The starting design was a nanobody modelled against a helical face of the transposon-encoded protein TnpV from Lachnospiraceae, with CDR2 making most of the contact. Every structure and shift in binding described here was computed, and none was measured.

Target sequence: MEKHIYDDKNGLHYTLAEDSMYYPDLALPQEEDVWVGKYGLLCEAYLREHRNSLYMSLYLSGKLNKHLLEINEQAQTQIDKMVAHWAKLNGCDEKFKATNQTAWVARMNNYKMMAEELIMKKNIYI

Starting nanobody: QVQLQESGGGLVQAGGSLRLSCAASGSISSILLMGWYRQAPGKEREFVAAITSGGYTIYADSVKGRFTISRDNAKNTVYLQMNSLKPEDTAVYYCAVDLLTGDDSDYWGQGTQVTVSS

Folding the sequences together gives this model.
């Protein structure tokens, strides 16, 4: 008898126990423990707290980490684009940095905080 | 989808003030970024100011200290208070709403003429 079986009619995995009976695996499908990134972690926290049915669907289907990684990559890419766009728009380049380092840091932080607000509200806190 | 209605443009003498308004309406639930651009005759459209729904602002260096952007989130309306106006501020001013689908604004108004006489 196989130790592990899958029933495609009910979507459950079973493990053969010492009593020769099959019991459904109560453990969920396992993804690797991976760092999903800042925005992935924020998305996970939001889903758990405010969108629990979606969270459970992703978790039980084994797609949660993939989803969080995709969210983080998309967010980071868009944030980098927005910050670069606003920096160019306002002359906040390497020449400005070389003579105005403190102001440059302050402007770049402001652009990043603006971009984070927009992406969090658009793509994560939905 | 989104409709933008601008008001407040006109003719004013140098040193004067104008307040532009732009109301957004349509079938969207929230507008995350609102702002203003302007275009003078023979020049490319240039950024003026933007404001997020949470209140972060950014201004072009040419208008800092003279222009103030604000918004009323309940009315989906953005305002531009323009003080100490100069002839160089003469342009068509466009309201813009960005749904964050790219670098460019997703929706533009028809524009309102601002003319600053010397």

Numbering runs sequentially along each chain, without an antibody scheme. In CDR2, Thr52, Tyr56 and Ile58 gathered around the target's Met114, while Thr52, Ser53 and the Gly54 backbone hydrogen-bonded to its Glu117. Leu32 of CDR1 and Leu100 of CDR3 lay against target Lys122. From the framework, Phe47 met target Leu89, and Asp61 formed a salt bridge with target Arg107, which also had the binder's like-charged Lys64 nearby.

The bottom line on S53E+T57N was improved predicted binding, and this variant became the incumbent. Ser53 had hydrogen-bonded to target Glu117 and Lys121; Glu53 made a salt bridge with the lysine and held Glu117 through its backbone, though two acids now sat close together. Asn57 kept the backbone hydrogen bond to target Asn110. I suspected the salt bridge, but the two changes came together.

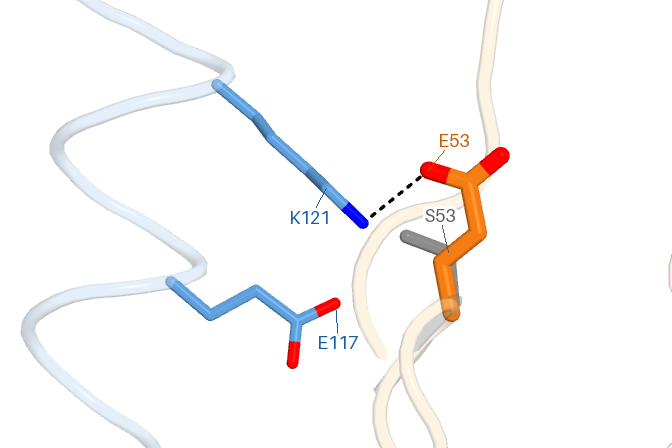
S53E beside target Glu117 and Lys121, with the old side chain gray, the new one orange and target residues blue. Throughout, dashed lines are the polar contacts of just the one model drawn; the description keeps to bonds found in a majority of the models.

The way I saw it, I58K was a large loss for predicted binding, and it was dropped. In the incumbent, Ile58 nestled among the target's Trp86, Asn90, Tyr111 and Met114. The lysine variant could not be placed reliably, so I could only infer that this largely hydrophobic pocket resisted a buried charge.

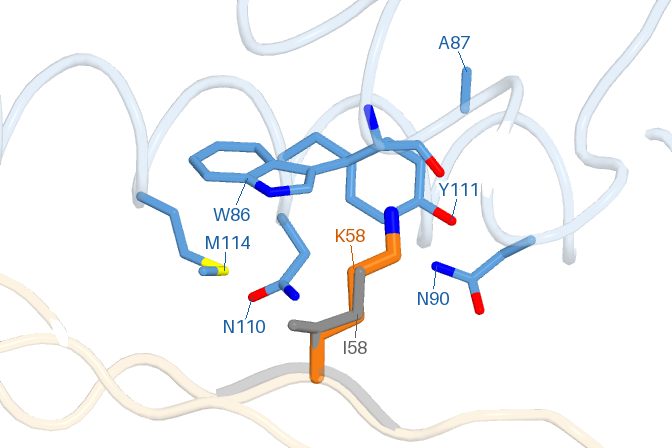
I58K laid onto the earlier design's pose, near target Trp86, Asn90, Tyr111 and Met114.

When L100F+T101H was introduced into the incumbent, computed binding held about steady. In CDR3, Phe100 kept the leucine's contact with target Lys122 and also reached Met82 and Leu118. His101, replacing a threonine with no lasting partner, hydrogen-bonded to target Gln78 and leaned on Lys81 and Met82. The added contacts did not explain the flat result, and neither change was kept.

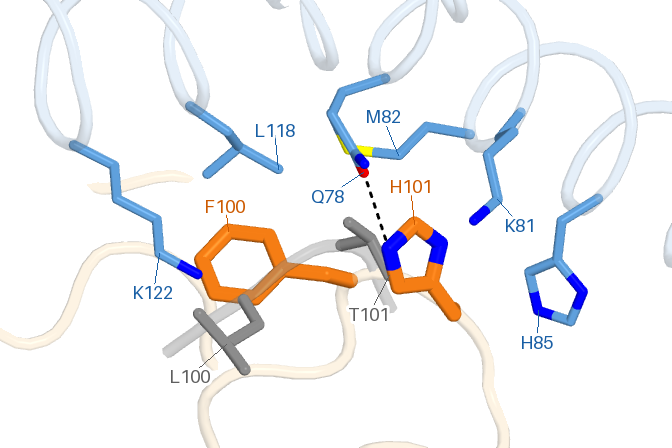
L100F+T101H, with the old binder laid onto the new pose, near target Gln78, Lys81, Met82, Leu118 and Lys122.

With Y56S installed, the nanobody was predicted to be a far inferior binder, so the tyrosine stayed. Its ring had covered target Met113 and Met114, and serine exchanged that for a hydrogen bond to Glu117. A small hydroxyl was apparently poor compensation for uncovering the methionines.

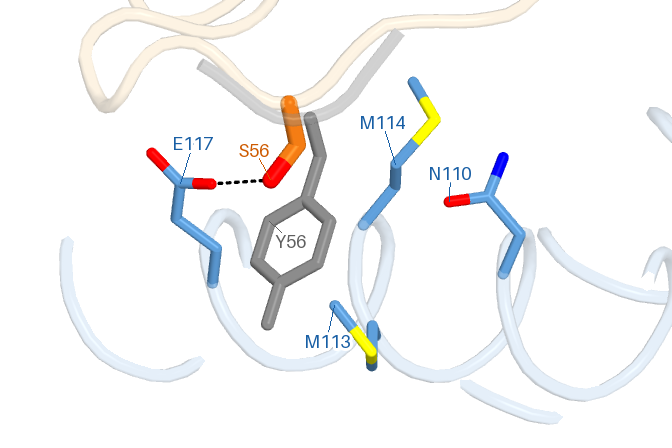
Y56S beside target Asn110, Met113, Met114 and Glu117.

For T52I+E53D, the bottom line was much poorer modelled binding, and the incumbent stood. Thr52 had fitted against target Met114, Glu117 and Leu118 while hydrogen-bonding to the glutamate, and Glu53 had paired with target Lys121. The changes removed a hydroxyl and shortened an acid, but with no dependable arrangement of the complex, this variant alone could not apportion the damage.

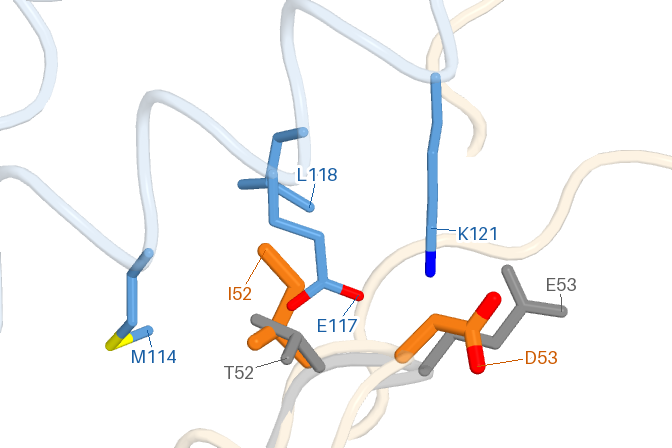
T52I+E53D laid onto the earlier design's pose, near target Met114, Glu117, Leu118 and Lys121.

As I read it, Y59F was a non-event for predicted binding, and it was not carried forward. Either ring at this CDR2 position only grazed target Asn90, which suggested that the tyrosine hydroxyl did little at the interface.

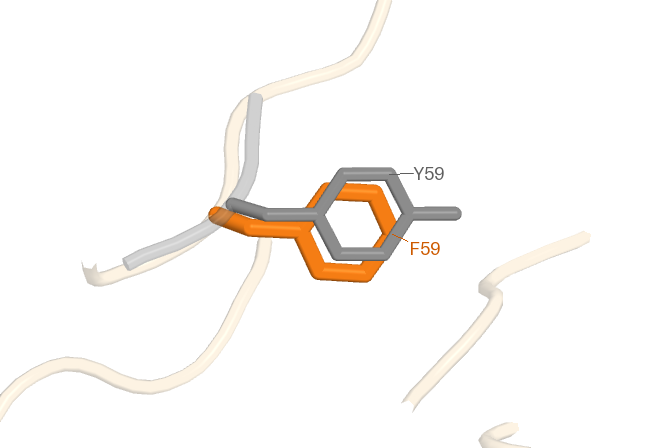
Y59F, with no target residue close enough to be drawn.

When I58M went into the incumbent, computed binding improved, and the change was kept. Met58 retained the contacts with target Trp86, Tyr111 and Met114 but let go of Asn90, while the binder's Leu32 picked up target Leu118. Methionine is hydrophobic like isoleucine, but longer and unbranched, and it may have followed the pocket's shape more comfortably.

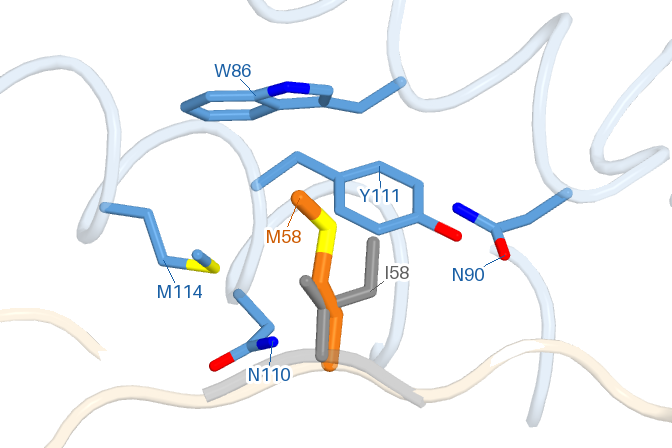
I58M among target Trp86, Asn90, Tyr111 and Met114.

With E53D+N57T in place, the design proved a much weaker binder in the prediction and was set aside. Asp53 still paired with target Lys121 and still sat near the negative Glu117, but lost its backbone hydrogen bond to that residue. Thr57 preserved the backbone bond to target Asn110. Elsewhere, the binder's Leu32, Phe47 and Lys64 parted from target Leu118, Leu89 and Arg107, respectively. Perhaps the shorter acid tugged the nanobody out of position, though the return to threonine could have contributed.

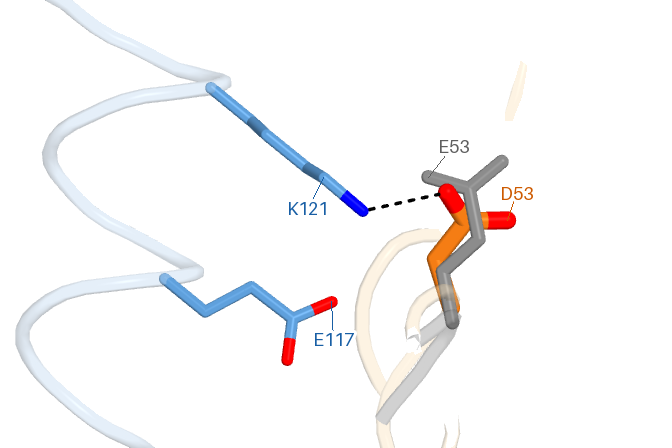
E53D beside target Glu117 and Lys121.

The verdict on T52I alone was far poorer predicted binding, so Thr52 remained. The threonine had rested against target Met114 and Glu117 and hydrogen-bonded to the latter; with isoleucine, no trustworthy placement emerged. I inferred that a bulkier side chain without a hydroxyl fitted badly beside that carboxylate, which could also account for the earlier result with T52I+E53D.

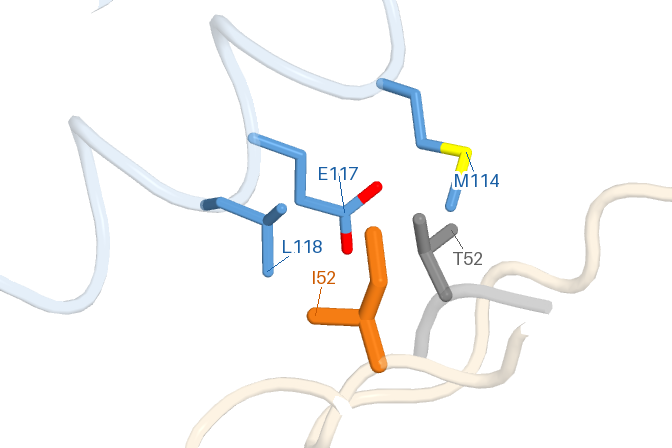
T52I laid onto the earlier design's pose, near target Met114, Glu117 and Leu118.

To my eye, M58N was a loss for modelled binding, and methionine kept its place. Asn58 still touched target Tyr111 and Met114 but no longer reached Trp86, and the binder's Leu32 slipped off target Leu118. A short polar amide probably left the pocket underfilled.

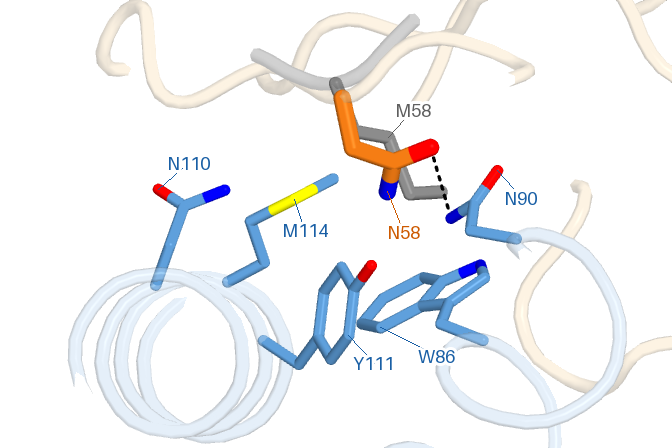
M58N among target Trp86, Asn90, Tyr111 and Met114.

When Y56L+G102D was introduced, predicted binding improved, making this the new incumbent. Leu56 covered target Met113 and Met114 as tyrosine had, so an aromatic ring seemed unnecessary there. In CDR3, neither Gly102 nor Asp102 engaged the target consistently. The binder's Glu53 lost both its backbone bond and its like-charge proximity to target Glu117. That may have eased some repulsion, but I could not assign the gain to either change.

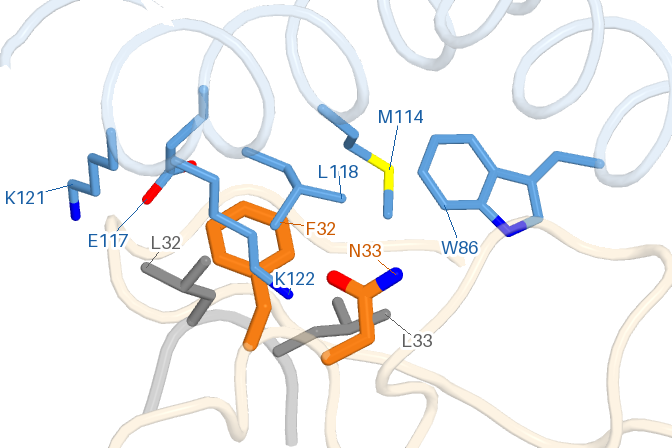
L32F+L33N near target Trp86, Glu117, Leu118, Lys121 and Lys122.

Carrying L32F+L33N, a variant made just before Y56L+G102D and compared with the I58M incumbent, the nanobody was predicted to be a far inferior binder, and neither change was kept. In CDR1, Leu32 had lain against target Leu118, Lys121 and Lys122, whereas Phe32 met Glu117 and Leu118 and abandoned the lysines. Asn33 gave up the leucine's contact with target Leu118 and only brushed Trp86. The binder's Thr52 and Glu53 also sat less closely against target Glu117. Lost hydrophobic contact at either CDR1 position could have been responsible.

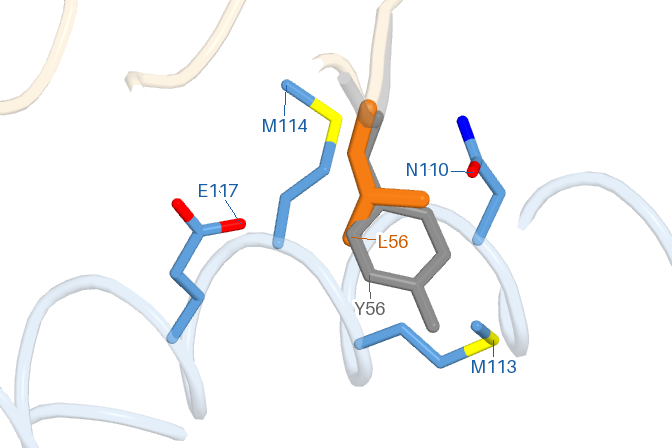
Y56L beside target Asn110, Met113, Met114 and Glu117.

The bottom line on L33V+T101A, made on the Y56L+G102D incumbent, was much poorer computed binding, and it was discarded. Val33 still touched target Leu118, and position 101 had no stable partner before or after. The contacts did not explain the loss, though valine's shorter reach was one possibility.

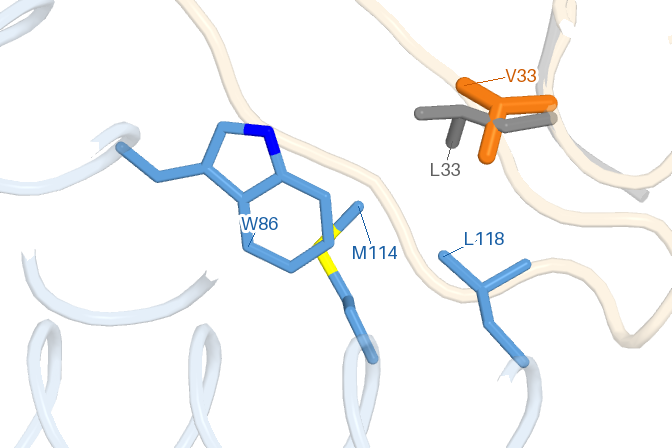
L33V near target Trp86, Met114 and Leu118.

The way I saw it, A50P+E53D was a large loss for predicted binding, leaving the incumbent in place. In CDR2, Ala50 had only skimmed target Met114, and Pro50 pressed against it. Asp53 lay against target Lys121 and kept the salt bridge, but brought negative charge close to Glu117 again. That repulsion may have hurt, as may proline's constraint on the backbone.

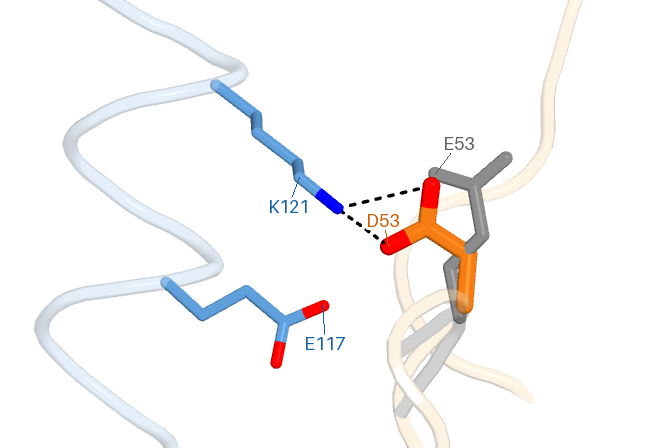
E53D beside target Glu117 and Lys121.

When T101I was put into the incumbent, modelled binding stayed about level, and the change was not adopted. Unlike the unengaged threonine, Ile101 settled against target Lys81, Met82 and His85. Once again, extending CDR3 onto this patch brought no evident benefit.

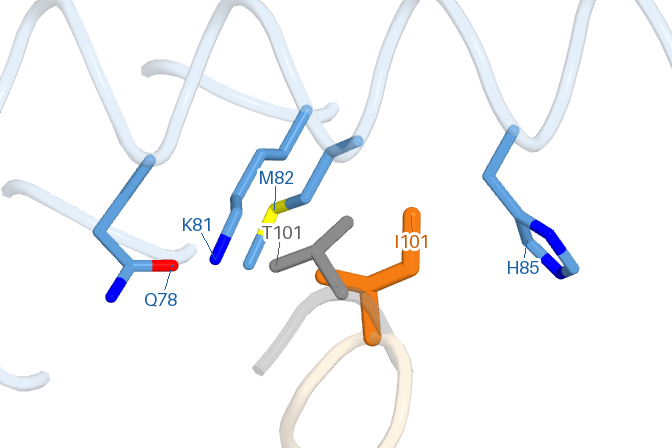
T101I near target Gln78, Lys81, Met82 and His85.

The best design overall carried S53E+Y56L+T57N+I58M+G102D. It was predicted to bind far better than the start, with a confidently modelled interface.

Final nanobody: QVQLQESGGGLVQAGGSLRLSCAASGSISSILLMGWYRQAPGKEREFVAAITEGGLNMYADSVKGRFTISRDNAKNTVYLQMNSLKPEDTAVYYCAVDLLTDDDSDYWGQGTQVTVSS

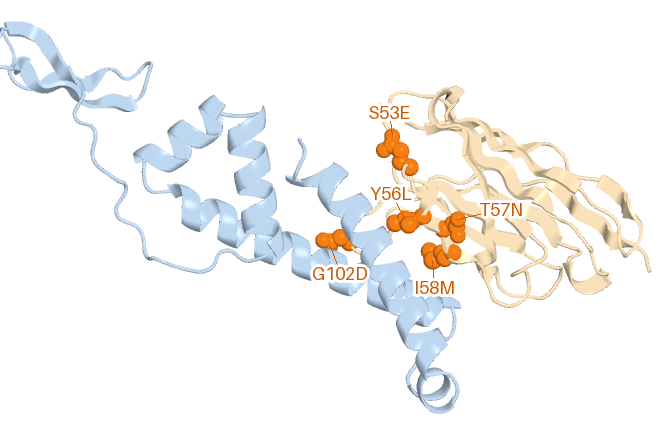
The whole final complex, with the target pale blue, the binder pale orange and side chains that differ from the start as orange spheres.

The predictions favored a binder whose CDR2 laid hydrophobic side chains around the target's Met114. Binder position 58 did best with methionine against target Trp86 and Tyr111, and position 56 needed enough nonpolar bulk, leucine or tyrosine, to cover target Met113 and Met114. Along the polar edge, they favored Thr52 and the Gly54 backbone bonding to target Glu117, Glu53 pairing with target Lys121, and the backbone at 57 holding target Asn110. In CDR1, the leucines at 32 and 33 were best left against target Leu118.

They disfavored lysine or asparagine at binder position 58, serine at 56 and isoleucine at 52. Aspartate at 53, proline at 50 and replacements of the CDR1 leucines appeared only in large predicted losses, though always alongside another change. Extra CDR3 contact around target Lys81 and Met82 was tolerated but earned no clear predicted gain.